# Mutating a nanobody against an HPr domain-containing protein

The target is an HPr domain-containing protein from Candidatus Firestonebacteria bacterium.

Target sequence: MLSQEITIVNRLGLHARAAAQLVRMANEYPCDIHLDKDGQVSNAKSVMEVLMLGATAGTSIKVSADGEKEDEALKAIVALFDARFHELE

Starting nanobody, numbered sequentially: QVQLQESGGGLVQPGGSLTLSCAASGYTYSILIMGWFRQAPGKENEGVAAIKVRNGEITYADSVKGRFTISRDNAKDTVYLRMNSLKPEDTAIYYCASNNLNLRTRRRILYWGQGTQVTVSS

Every structure and outcome here is computed rather than measured, with each effect judged by comparing predicted interfaces.

## 1. p.Ile33Trp

Q: The starting nanobody is our first reference, and it has no reliable position on the target from which to read contacts. What happens when its Ile33, in CDR1, becomes tryptophan?

A: The design is predicted to bind worse. Its placement is also uncertain, so no particular contact can be blamed.

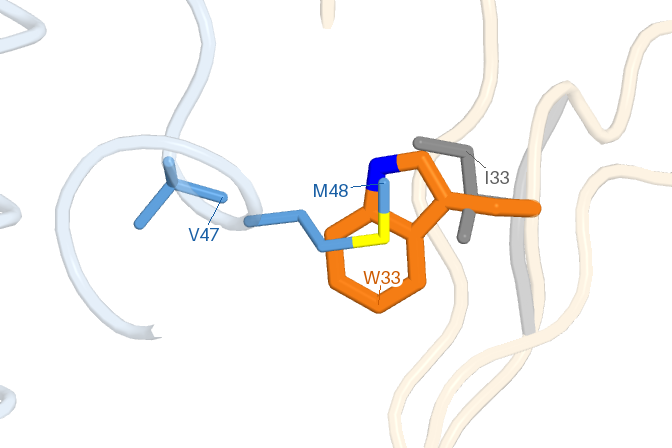
Close-up of p.Ile33Trp near target Val47 and Met48, with the old binder laid onto the new pose (old side chain gray, new one orange, target residues blue). Each close-up shows one of several predicted models, with close polar atoms joined by dashes; the text counts only contacts that most of the models share.

## 2. p.Ser98Glu

Q: Binder Ser98, in CDR3, has no known partner in the starting design. How does a longer, negatively charged glutamate fare here?

A: It scores below the reference. The nanobody still lacks a settled binding mode, which leaves the cause open.

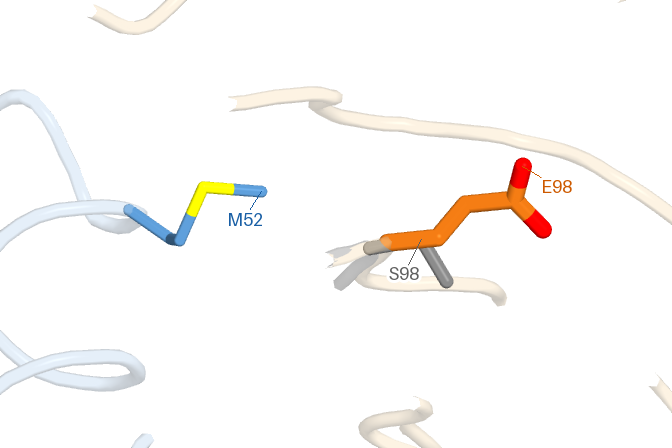
The p.Ser98Glu site and target Met52, with the old binder overlaid on the new pose.

## 3. p.Gly35Phe

Q: Binder Gly35, in CDR1, has neither a side chain nor any contacts that can be assigned. What does adding a phenylalanine ring do?

A: The result is expected to be a weaker binder. The complex is too uncertain to show what the ring meets.

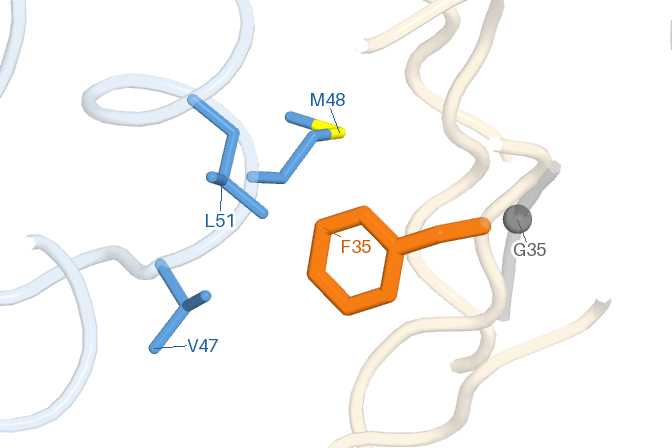
Target Val47, Met48 and Leu51 around p.Gly35Phe, with the old binder overlaid on the new pose.

## 4. p.Gly35Val

Q: What if the same glycine becomes valine, a more compact hydrophobic residue?

A: This design also scores below the reference, again without a dependable placement on the target.

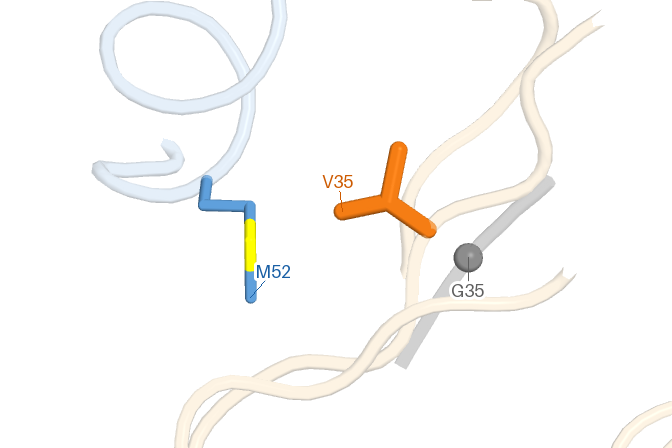
The p.Gly35Val site beside target Met52, with the old binder overlaid on the new pose.

## 5. p.Gly35Glu

Q: How does binder position 35 respond to a flexible, charged glutamate in place of glycine?

A: Glutamate is predicted to bind worse, and the docking remains unresolved. Aromatic, branched and acidic replacements all trail glycine, so the nanobody may simply have little room for a side chain here.

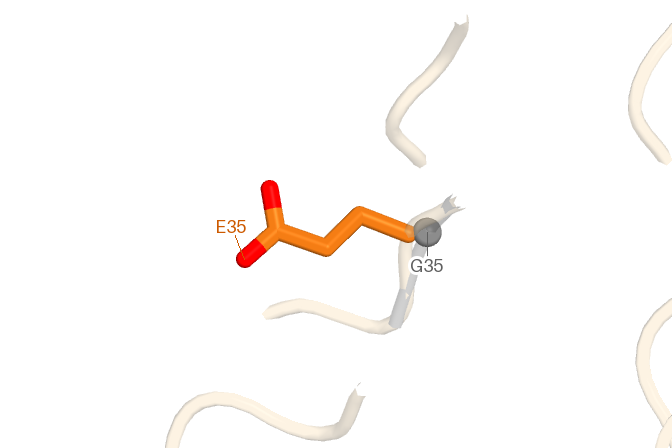
Close-up of p.Gly35Glu, with the old binder overlaid on the new pose and no target residue near enough to draw.

## 6. p.Arg108Leu

Q: Binder Arg108 is a long, positively charged CDR3 residue whose contacts are likewise unknown. What follows from exchanging it for leucine?

A: The design is predicted to bind far better, and it becomes the reference. The nanobody now takes a defined position, with Leu108 resting against Ser46 in a target loop. One possible reason is that arginine is too long for this spot, or that its charge sits poorly near target Lys45. Without a trustworthy starting complex, both remain guesses.

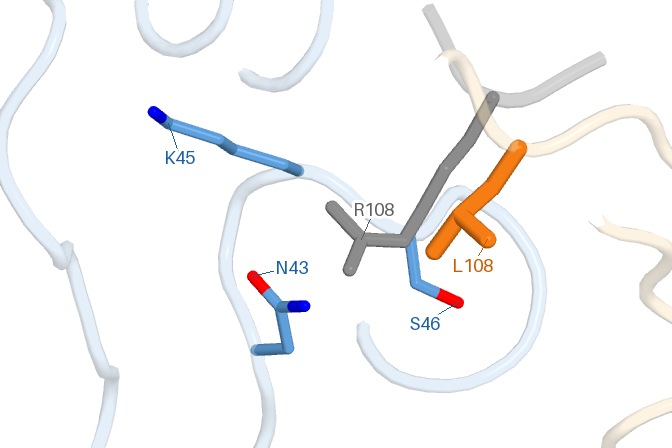
The p.Arg108Leu site with target Asn43, Lys45 and Ser46.

## 7. p.Asn99Leu

Q: With Leu108 carried forward, binder Asn99 in CDR3 hydrogen-bonds to target Ser46 and lies against target Met48. What does leucine, similar in size but nonpolar, do in its place?

A: It scores far below the reference, and the nanobody can no longer be placed with confidence. A leucine side chain cannot form hydrogen bonds, which suggests that the polar link to Ser46 helps hold the complex in position.

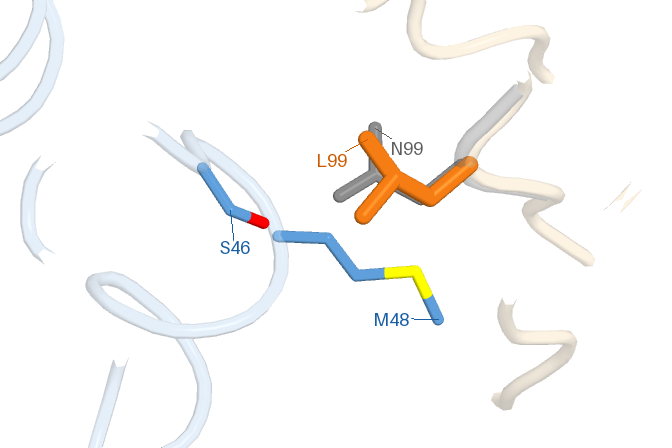
The p.Asn99Leu variant laid onto the earlier pose, with target Ser46 and Met48.

## 8. p.Leu110Gly

Q: Binder Leu110, in CDR3, nestles against Val47 and Met48 on a target helix. What is the effect of replacing it with glycine?

A: A much weaker binder is expected, and the binding mode becomes uncertain. Glycine removes the side chain that covers those two hydrophobic residues, and it may loosen the CDR3 backbone too.

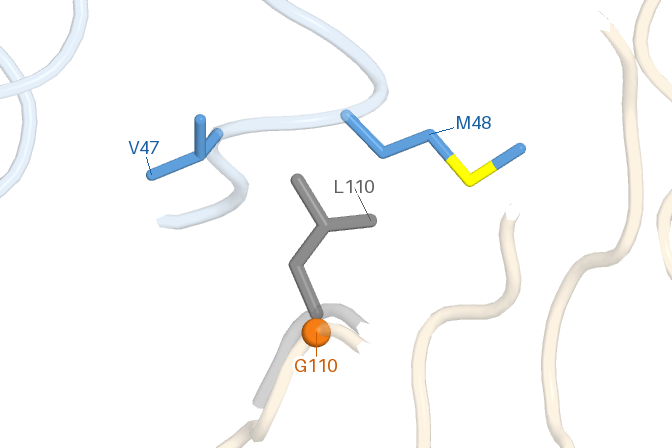
The p.Leu110Gly variant laid onto the earlier pose, with target Val47 and Met48.

## 9. p.Ser98Tyr

Q: In the reference, binder Ser98 only grazes target Met48. How does a large aromatic tyrosine compare?

A: The design is predicted to bind far worse. Despite its reach, Tyr98 finds no consistent partner on the target. Its bulk may disturb the base of CDR3, next to Asn99, though the contacts do not establish this.

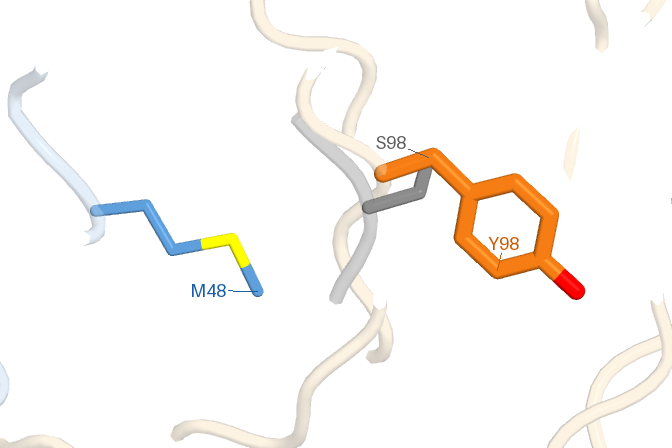
Close-up of p.Ser98Tyr with target Met48.

## 10. p.Ile33Leu

Q: Binder Ile33 now sits against target Met48 and Glu49. Does it matter if it becomes leucine, which has the same atoms but branches differently?

A: The two score about level, and the reference keeps isoleucine. Leu33 still meets Met48 but no longer Glu49, suggesting that hydrophobic contact with the methionine is the more important job at this position.

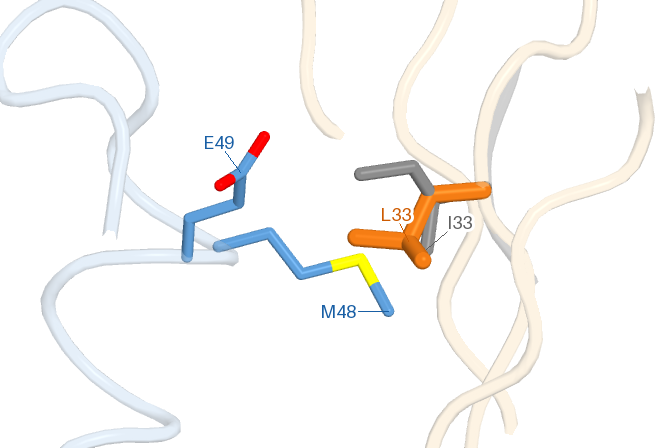
The p.Ile33Leu site with target Met48 and Glu49.

## 11. p.Ile33Tyr

Q: What about giving Ile33's place beside target Met48 and Glu49 to tyrosine, with its ring and hydroxyl group?

A: This design scores far below the reference and loses its well-defined placement. Considered alongside tryptophan and leucine, it points to a site that suits a medium-sized aliphatic side chain and accommodates large rings poorly.

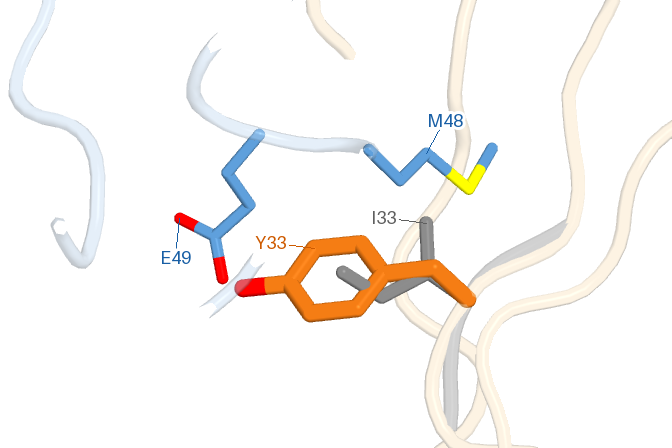
The p.Ile33Tyr variant laid onto the earlier pose, with target Met48 and Glu49.

## 12. p.Leu108Gln

Q: Binder Leu108 leans on target Ser46. What changes with glutamine, which is polar but uncharged?

A: Predicted binding is about the same, so leucine stays. Gln108 keeps the contact with Ser46 and adds a hydrogen bond to it, while binder Asn99 gains one to the backbone of target Met48. These bonds may only repay the cost of taking polar groups out of water. Position 108 apparently does not have to be hydrophobic.

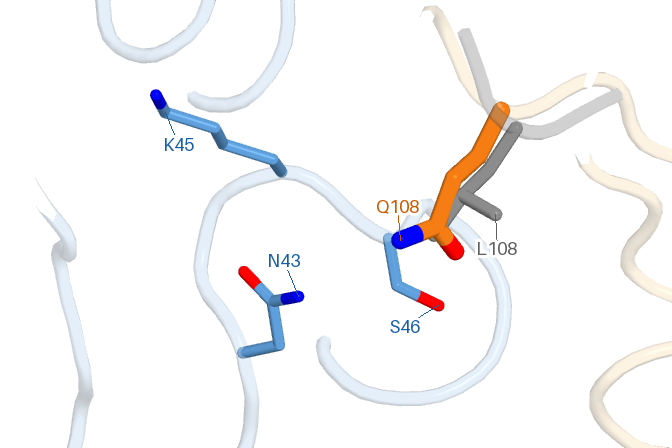
Target Asn43, Lys45 and Ser46 around p.Leu108Gln.

## 13. p.Asn99Asp

Q: Binder Asn99 hydrogen-bonds to target Ser46 and touches Met48. How does aspartate, nearly identical in shape but negatively charged, perform?

A: It is predicted to bind better, and the new reference carries both Asp99 and Leu108. Aspartate preserves the hydrogen bond and the Met48 contact. It also brings its charge close to the similarly negative target Glu49, which would normally be a penalty. A carboxylate may accept the serine's hydrogen bond strongly enough to outweigh that repulsion.

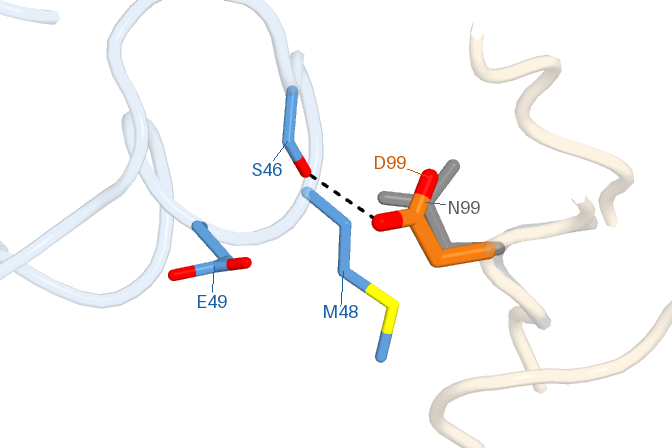
The p.Asn99Asp site with target Ser46, Met48 and Glu49.

## 14. p.Tyr29Gly

Q: Binder Tyr29, in CDR1, makes no lasting contact with the target. What happens when it is cut back to glycine?

A: The design scores on a par with the reference and is not carried forward. Gly29 also stays clear of the target, while binder Ala97 picks up a contact with target Met48. The tyrosine ring seems to contribute little to the interface.

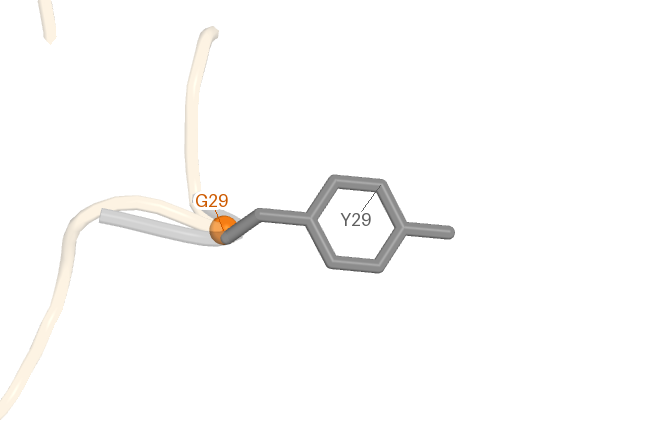
Close-up of p.Tyr29Gly, with no target residue near enough to draw.

## 15. p.Leu101Arg

Q: Binder Leu101, in CDR3, has no regular partner on the target either. What does a positively charged arginine do here?

A: The design is expected to be a far weaker binder. Arg101 does not engage the target, so the contacts offer no explanation. An indirect effect on the shape of CDR3 is one possibility.

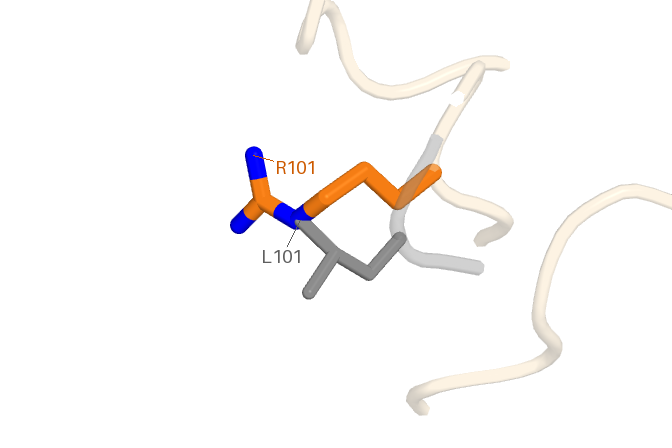
The p.Leu101Arg site, with no target residue within drawing range.

## 16. p.Ser98Tyr with Asp99

Q: Binder Ser98 still just brushes target Met48, but its neighbor is now aspartate. How does tyrosine fare in this setting?

A: It again scores below the reference. Tyr98 makes only glancing contact with Met48, and binder Asp99 is no longer close to target Glu49. Separating those like charges does not rescue the design, perhaps because the ring pushes this part of CDR3 out of a favorable arrangement.

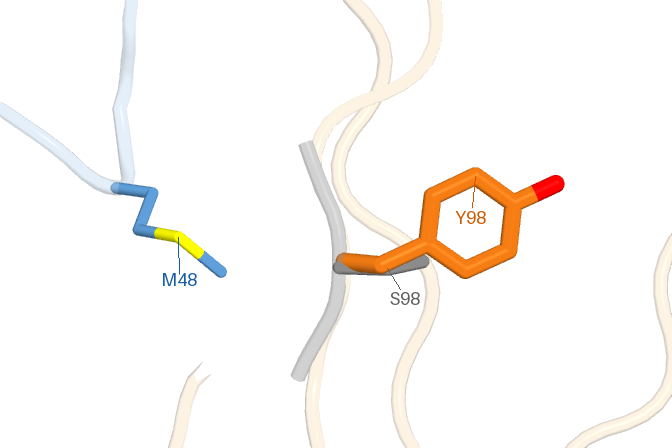
The p.Ser98Tyr site beside target Met48.

## 17. p.Leu110Asp

Q: Binder Leu110 covers target Val47 and Met48. What if it becomes aspartate, which is similarly branched but charged?

A: The design is predicted to bind much worse. Asp110 hardly reaches either residue, and a new contact between binder Ala97 and Met48 does not make up the difference. As with glycine, the likely problem is lost hydrophobic packing, here with the added cost of a charge beside a nonpolar surface.

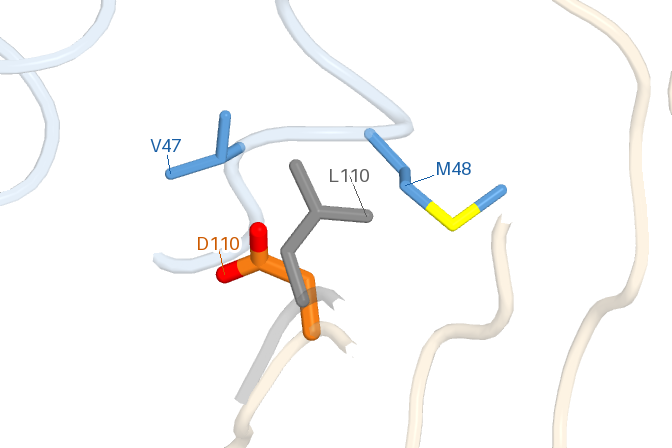
Close-up of p.Leu110Asp with target Val47 and Met48.

## 18. p.Arg106Gly

Q: Binder Arg106, in CDR3, forms no persistent contact with the target. What comes of removing its side chain and charge with glycine?

A: Expected binding is essentially unchanged, and the reference keeps arginine. Gly106 has no consistent target contact either, so this side chain appears dispensable for the modelled interface.

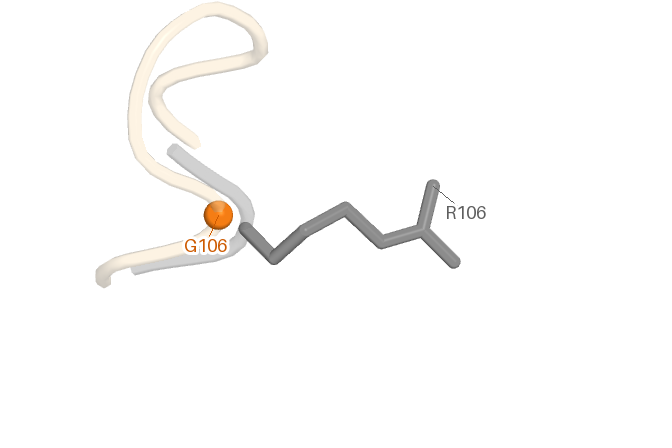
Close-up of p.Arg106Gly, with no target residue close enough to show.

## 19. p.Leu108Tyr

Q: Binder Leu108 rests on target Ser46. How does tyrosine, which can both pack and hydrogen-bond, compare?

A: It scores far below the reference. Tyr108 hydrogen-bonds to Asn43 on a target strand and lies against target Lys45 instead of Ser46. Meanwhile, binder Arg107 loses its contact with target Asn27. The long, rigid side chain may shift this stretch of CDR3, giving up more than its new contacts provide.

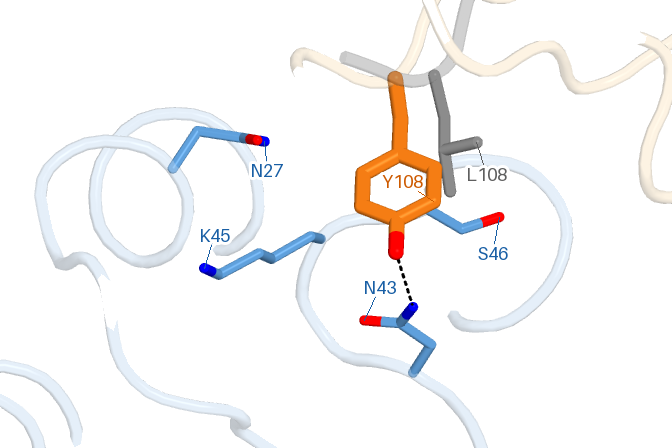
The p.Leu108Tyr site with target Asn27, Asn43, Lys45 and Ser46.

## The resulting design

The best design combines p.Arg108Leu and p.Asn99Asp. It is predicted to bind far better than the starting nanobody, although confidence in its modelled interface is only moderate.

Final sequence: QVQLQESGGGLVQPGGSLTLSCAASGYTYSILIMGWFRQAPGKENEGVAAIKVRNGEITYADSVKGRFTISRDNAKDTVYLRMNSLKPEDTAIYYCASDNLNLRTRRLILYWGQGTQVTVSS

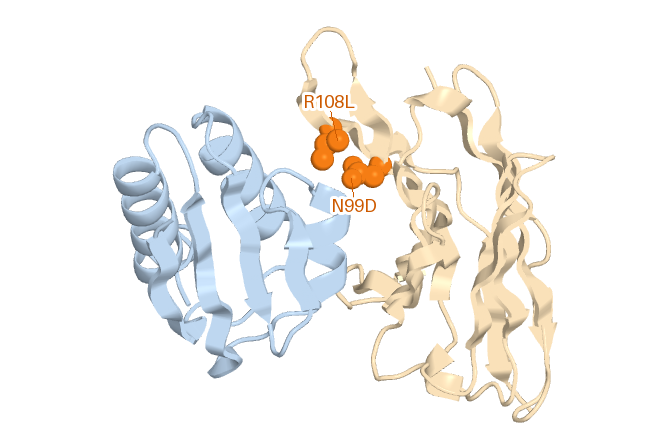
The whole final complex, with the target pale blue, the binder pale orange and the mutated side chains, Asp99 and Leu108, as orange spheres.

## What this target wants from a binder

The predictions favor hydrophobic cover for the target's helical patch of Val47, Met48, Leu51 and Met52. That means leucine at binder position 110, against Val47 and Met48, and isoleucine or leucine at position 33, against Met48. Binder Phe37 meets Met48, Leu51 and Met52, while binder Ala50 and Thr59 also touch Met52. Elsewhere, binder Glu44 hydrogen-bonds to target His15, and binder Arg107 rests on target Asn27. These last five binder positions are never mutated, so their importance is untested.

At target Ser46, the predictions favor a small hydrogen-bond acceptor at binder position 99, with aspartate ahead of asparagine. They also favor a medium-sized, uncharged side chain at position 108, where leucine and glutamine do about equally well.

On the binder, they argue against large aromatic rings at 33, leucine at 99, arginine or tyrosine at 108, and glycine or aspartate at 110. They also favor keeping Gly35, Ser98 and Leu101. These residues make little or no direct contact with the target, yet every replacement tried is predicted to bind worse.